# Designing a minibinder for a hemerythrin family protein

The target was a hemerythrin family protein from a Clostridiales bacterium.

Target sequence: MYFEWKDNYEMGVKEVDDQHRKLFQIGRKLSDIIQSENVLHNYDEIERILIELKNYTIEHFSKEEQFMKEHGYTDLVSHAMEHAFLRKKLMKIDSLKEPNHKTLVELVSFVSDWISQHILITDMKIRNFLILVEKYPGA

Starting binder: MTKAQKLYLLNNALGSNERAYGMWKPFWAADMASGNFTEEDQAEYESFGDIIRARGEELKVEIKEVEAQ

Co-folded model of the target and the binder:
């Protein structure tokens, strides 16, 4: 099961958490289809959802980077590099032509695992930063 | 912020930098091995490495400067 939302993904910024939930909702549609017995009969829908996932993820990264910039986040450069790595992988989705089921599962698994780890490790550091600077504003 | 709080944030940023650096080469390894590695890919690979290394050196300098205060 891919793109399973877990409560410990909450990082405490409503806009970011809402965007993460939306991202997982899009990915969950894809997870449900690729686990069905009729996956190859739904290729046009799969392609549409993959493009939706790609576009939303890239848009989310841009909004998150703007948020980090507005708050003077000390880890912005390194955080944005992680975004750049996944963005490059996602840009190749447009060139996929009727991938077989194995290729599709591998892509969905990769993106699901990458985003989950990015939230749990890298996005959580934003939470810790905001807690510290809110305690000492103007620093 | 106290000196200790500044160092806490800078060391966290250095940890994030080290994480990005550790992801850099493995991310490109498959493309290099497969021969699907264009001159544009090479330039981007080098640019990512330059950005990550430059940020790391900047953070190390900032940490030393704060430690000296």
């Amino acid at each position: 099961m891919y793109f399973e939302w877990k409560d410990n993904y909450e990082m405490g910024v409503k806009e970011v958490d809402d965007q993460h939930r939306k991202l997982f909702q899009i990915g969950r549609k894809l997870s449900d289809i690729i686990q069905s017995e009729n996956v190859l009969h739904n290729y046009d829908e799969i392609e549409r959802i993959l493009i939706e996932l790609k576009n939303y993820t890239i848009e989310h990264f841009s909004k998150e980077e703007q948020f980090m910039k507005e708050h003077g986040y000390t880890d912005l450069v390194s955080h944005a590099m992680e975004h750049a790595f996944l963005r490059k992988k996602l840009m190749k989705i447009d060139s996929l032509k009727e991938p077989n089921h194995k290729t599709l599962v591998e892509l969905v698994s990769f993106v699901s695992d990458w985003i989950s780890q990015h939230i749990l490790i890298t996005d959580m550091k934003i939470r810790n930063f905001l807690i510290l600077v809110e305690k000492y504003p103007g620093a | 912020m106290t000196k200790a709080q500044k160092l806490y944030l800078l060391n966290n940023a250095l940890g994030s930098n080290e994480r990005a650096y550790g992801m850099w080469k493995p991310f490109w390894a498959a493309d290099m091995a497969s021969g699907n590695f264009t001159e544009e890919d090479q330039a981007e690979y080098e640019s990512f490495g330059d950005i990550i290394r430059a940020r790391g050196e900047e953070l190390k300098v900032e940490i030393k400067e704060v430690e000296a205060q």

All structures and effects on binding here are a computer model's informed guesses, and none was measured.

Variant 1. F48Y added a hydroxyl to a ring on the binder's second helix that lay against the target's M81, A84 and F85. The prediction was enhanced binding, and this became the working design. Tyrosine kept the same three partners, so the contacts did not explain the gain.

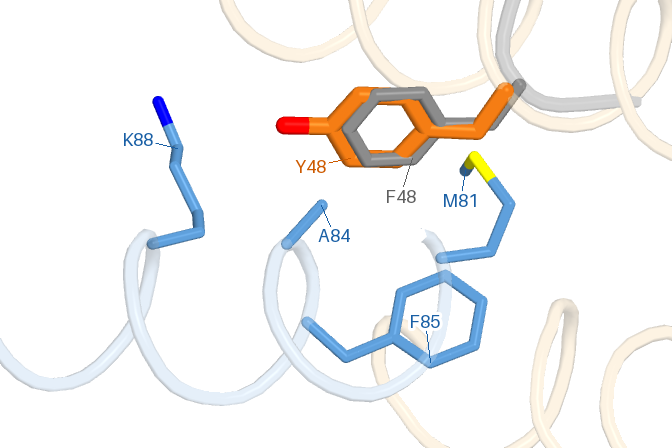
F48Y beside target M81, A84, F85 and K88, with the old side chain gray, the new one orange and target residues blue. The close-ups each come from a single predicted structure, whose polar contacts are dashed; some don't hold up in repeat predictions, and the text doesn't count them.

Variant 2. N17R changed a first-helix residue whose backbone hydrogen-bonded to target S78. The substitution was expected to lower affinity and was set aside. That bond survived, but binder A13 and S16 lost contacts with the target's T74–D75 loop. Accommodating the long arginine may have nudged the helix off that loop.

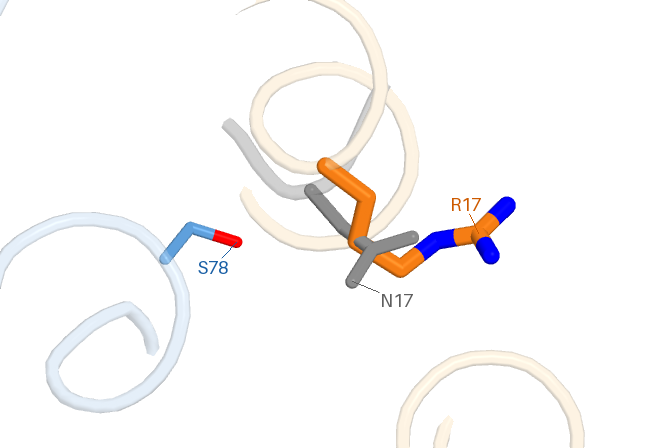
N17R beside target S78.

Variant 3. R19K/R55M replaced two arginines. In the first helix, R19 had formed a salt bridge with target E82, touched I121 and hydrogen-bonded to T122. In the second, R55 had bonded to the backbone of target T74 and rested on V77. This variant was a drop, predicted to bind far worse. It could not be placed reliably on the target. Losing arginine's branched hydrogen-bonding tip was a plausible cause, at either position or both.

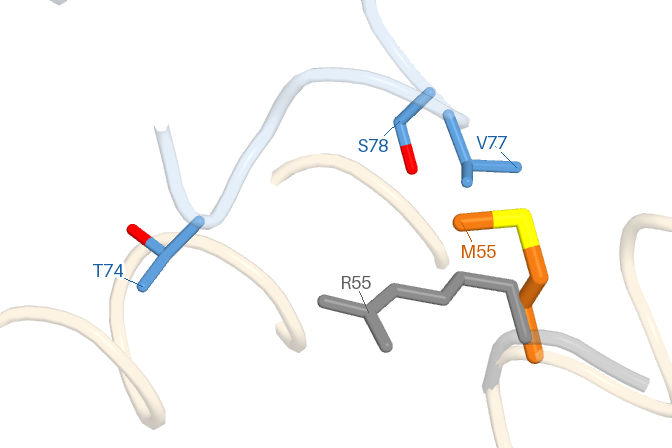
R55M laid onto the earlier design's pose, near target T74, V77 and S78.

Variant 4. N12F/I52K altered first-helix N12, which grazed target D75, and second-helix I52, which sat against M81. The modelled binder now bound far less readily, and the pair was discarded. It adopted a different pose, with F12 on target N128 and K52 bonded to S78 but close to the positive K125. Burying a charge beside M81 may have been too costly, though the new phenylalanine could also have contributed.

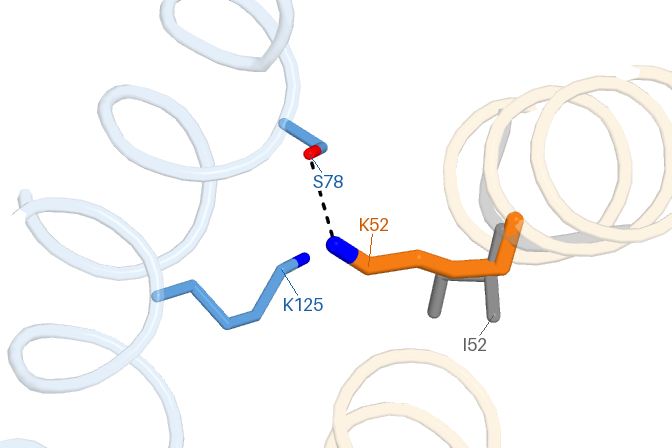
I52K near target S78 and K125, with the old binder laid onto the new pose.

Variant 5. F27W enlarged a first-helix ring nestled among target F85, K89, F110 and W114. The predicted call was reduced binding, so F27 stayed. Tryptophan touched only target F85 and K88, suggesting that it fitted poorly into the space beside F110 and W114.

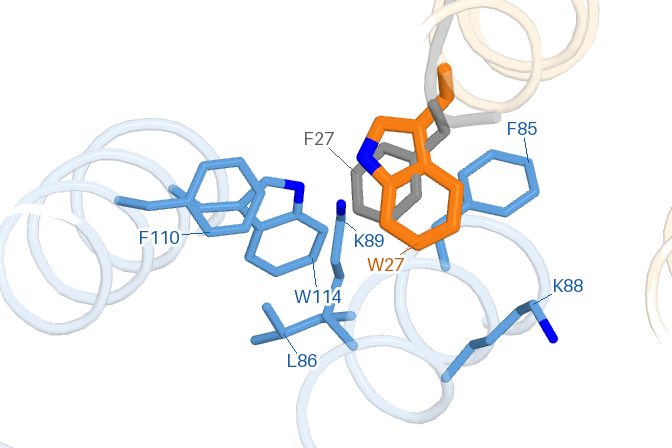
F27W among target F85, K88, K89, F110 and W114.

Variant 6. A20Y put a large ring on the first helix, where alanine had only brushed target S78, M81 and F85. Affinity was expected to fall sharply, and the substitution was rejected. Tyrosine pressed against all three and hydrogen-bonded to E82, but binder A13 and S16 lost their respective bonds to target D75 and K125, and R19 ended up near the like-charged K125. The ring probably gained its contacts by displacing its neighbors.

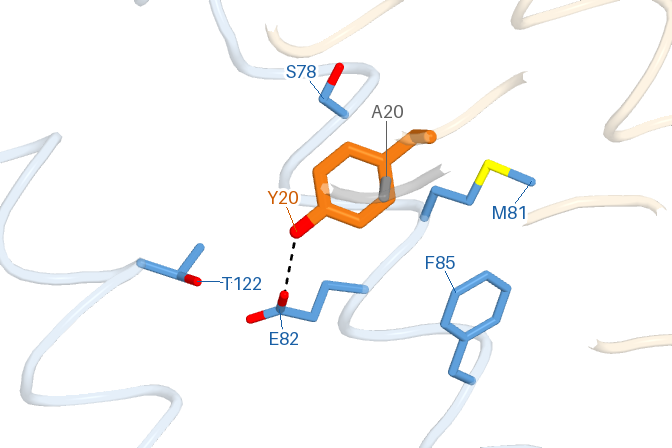
A20Y with target S78, M81, E82 and F85.

Variant 7. L9E/N17T changed two first-helix residues: L9, which leaned on target F129 and L132, and N17, with its backbone bond to S78. The prediction showed no real gain or loss, and the working design stayed as it was. E9 touched target T74 and F129 while approaching the negative D75, and T17 kept the backbone bond. Both positions may have some latitude, or the two effects may have cancelled.

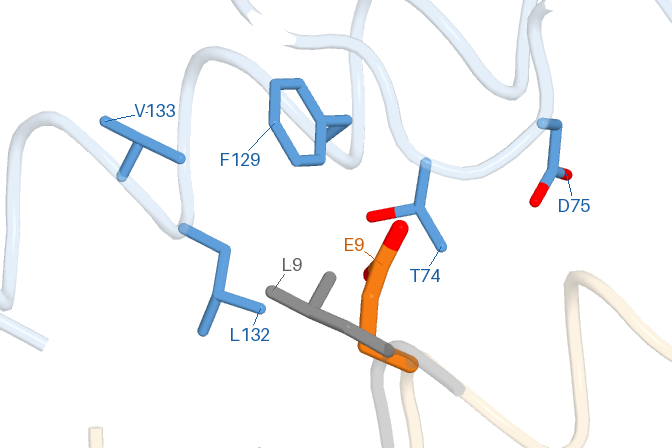
L9E near target T74, D75, F129 and L132.

Variant 8. A20E/N36Q replaced the alanine facing target S78, M81 and F85, along with a loop asparagine that skimmed K92. With these substitutions, the binder was predicted to bind far less readily, and neither was kept. No dependable pose emerged. Glutamate may have been too large and too negative for a tight spot near target E82, although N36Q was not tested alone.

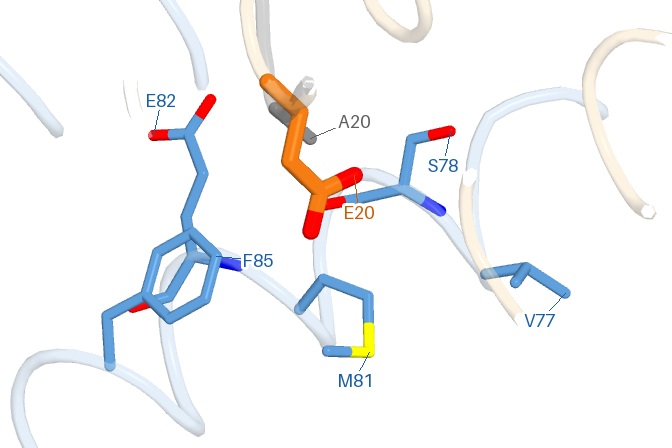
A20E laid onto the earlier design's pose, near target S78, M81, E82 and F85.

Variant 9. N17F placed an aromatic ring on the residue whose backbone bonded to target S78. The prediction was greatly reduced binding, so N17 remained. The bond again persisted, but binder A13 lost touch with target T74, and I51 with M81. Taken with the arginine and threonine variants, this suggested that position 17 suits a compact side chain.

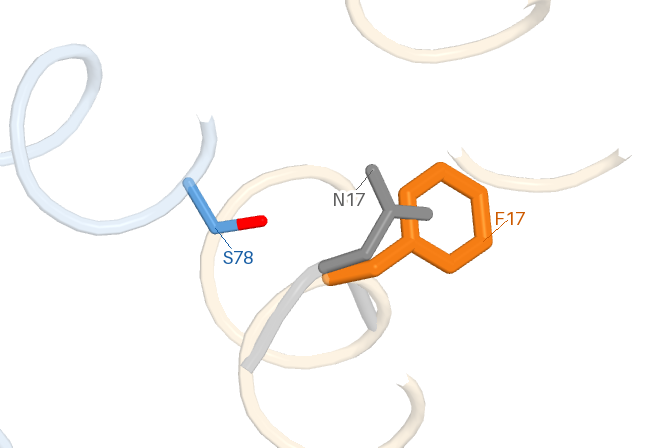
N17F beside target S78.

Variant 10. A20G/I51A trimmed both helices: A20 had lightly touched target S78, M81 and F85, and I51 had rested on M81. The pair was expected to lower affinity steeply and was left behind. The pose shifted, G20 and A51 made only glancing contacts, and binder R19 lost its salt bridge to target E82. Thinner packing around M81, glycine's tendency to loosen helices, or both could have been responsible.

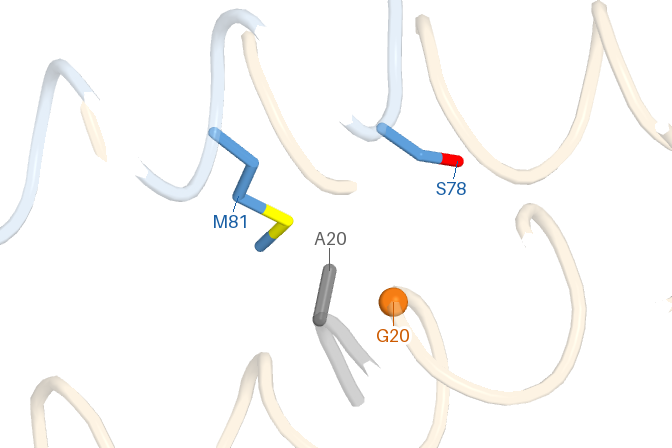
A20G beside target S78 and M81.

Variant 11. R19A/R55Y exchanged the arginine that held target E82, I121 and T122 and the one that held T74 and V77. The variant was dropped, with far worse computed binding. Y55 preserved both of the old contacts, whereas A19 had no stable partner and nearby M23 came away from target E82 and F85. That pointed toward the loss of R19 without isolating it.

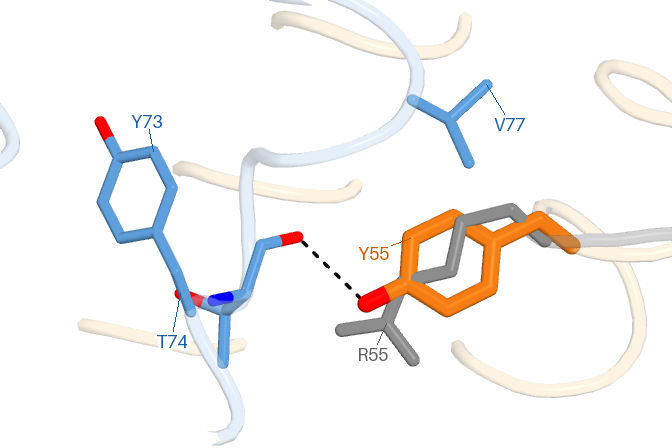
R55Y near target Y73, T74 and V77, with the old binder laid onto the new pose.

Variant 12. D41T/R55F changed two second-helix residues: D41, salt-bridged to target K88 and K92, and R55, in contact with T74 and V77. The modelled binder bound much less readily, and the pair was not retained. T41 made no lasting contact, while F55 lay on target V77 and S78 without the bond to T74. Binder A13 and S16 also lost contacts with the target loop. Giving up polar anchors at both ends of the interface likely accounted for the decline.

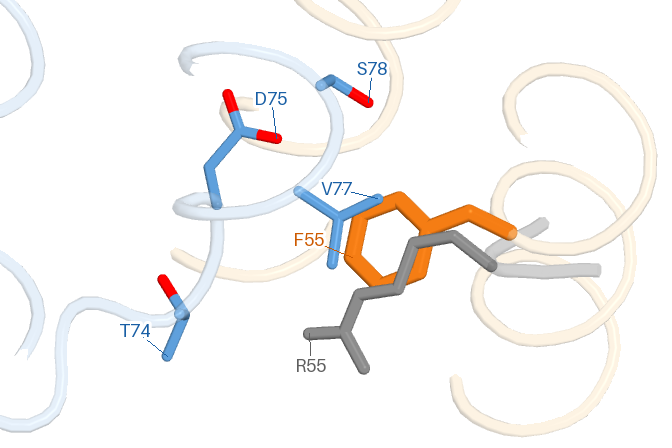
R55F with target T74, D75, V77 and S78.

Variant 13. A13L enlarged a first-helix alanine that sat against target T74 and D75 and bonded to D75 through its backbone. The predicted call was weaker binding, so alanine stayed. Leucine touched target Y73 and D75 but lacked the hydrogen bond, probably because its bulk held the helix away from the loop.

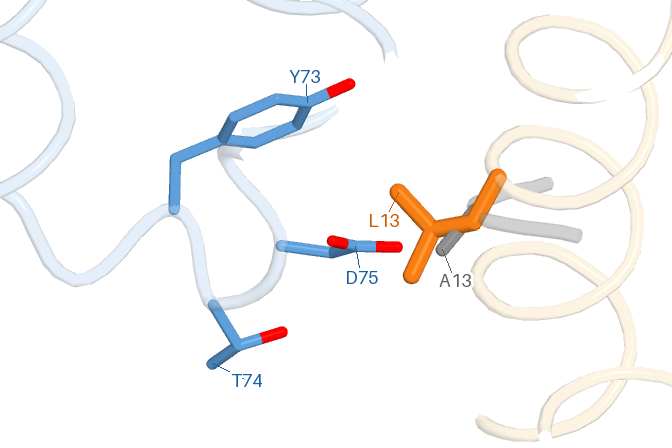
A13L beside target Y73, T74 and D75.

Variant 14. F27D swapped the ring lying among target F85, K89, F110 and W114 for a short acidic side chain. This was expected to lower affinity and was not adopted. Aspartate formed a salt bridge with target K89, but an exposed charge pair apparently could not replace packing against three aromatic residues.

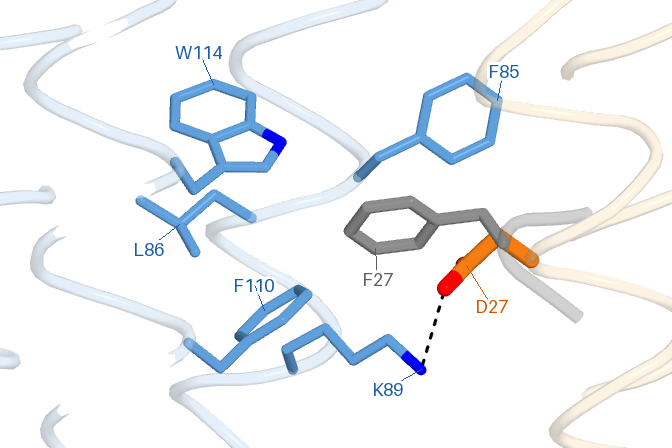
F27D among target F85, K89, F110 and W114.

Variant 15. N11H/Y48W changed first-helix N11, which had no regular target contact, and the tyrosine resting on target M81, A84 and F85. This variant was a keeper, predicted to bind better, and became the working design. W48 held those three partners and also reached target K88, which binder W28 no longer touched, while A20 settled against M81. H11 found no steady partner, so the broader ring was the likelier contributor, though the substitutions were not separated.

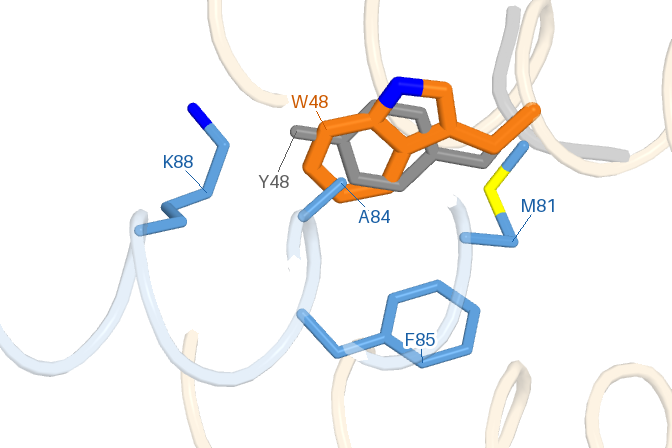
Y48W with target M81, A84, F85 and K88.

Variant 16. M1A shortened the binder's first residue, which had touched target L132 and A139. The binder was predicted to bind about as before, and the working design kept M1. Alanine retained only the A139 contact, suggesting that the methionine side chain added little at this edge.

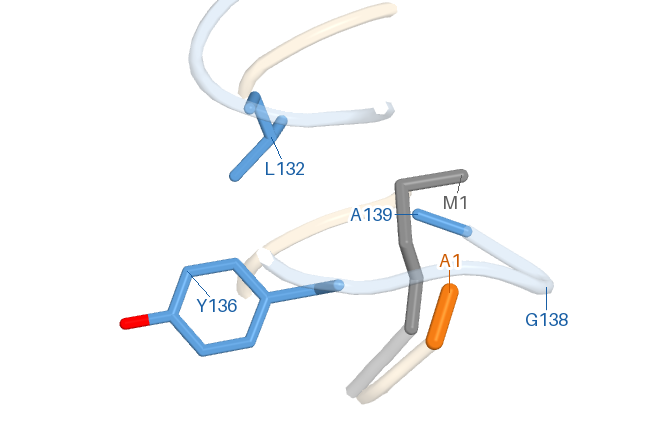
M1A near target L132, Y136 and A139.

The best design overall was variant 15, which differed from the start by N11H/F48W and was predicted to bind far better, with a confidently modelled interface.

Final binder: MTKAQKLYLLHNALGSNERAYGMWKPFWAADMASGNFTEEDQAEYESWGDIIRARGEELKVEIKEVEAQ

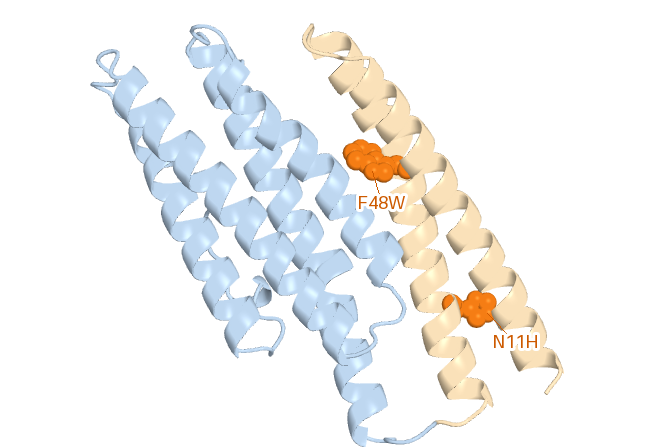
The final complex, with the target pale blue, the binder pale orange and the N11H/F48W side chains as orange spheres.

Against this target, the predictions favored a large aromatic at binder position 48, covering target M81, A84 and F85. Tyrosine improved on phenylalanine, and tryptophan, introduced with H11, did better still. Position 27 preferred phenylalanine, which reached target F110 and W114, to either tryptophan or aspartate. Binder I51 and I52 completed the hydrophobic cover over target M81.

Around that core, the predictions favored keeping binder R19 for target E82 and T122, R55 for the T74 backbone, and D41 for K88 and K92. The evidence for these three, as for the isoleucines, came only from paired substitutions. Position 1 appeared forgiving, and possibly position 9 too.

Where the first helix runs close to the target, the predictions favored small residues: alanine at 13 and 20, and a compact polar residue such as asparagine at 17. They argued against bulk at those positions, even when it added contacts, and more tentatively against placing charge or thinning the packing beside target M81.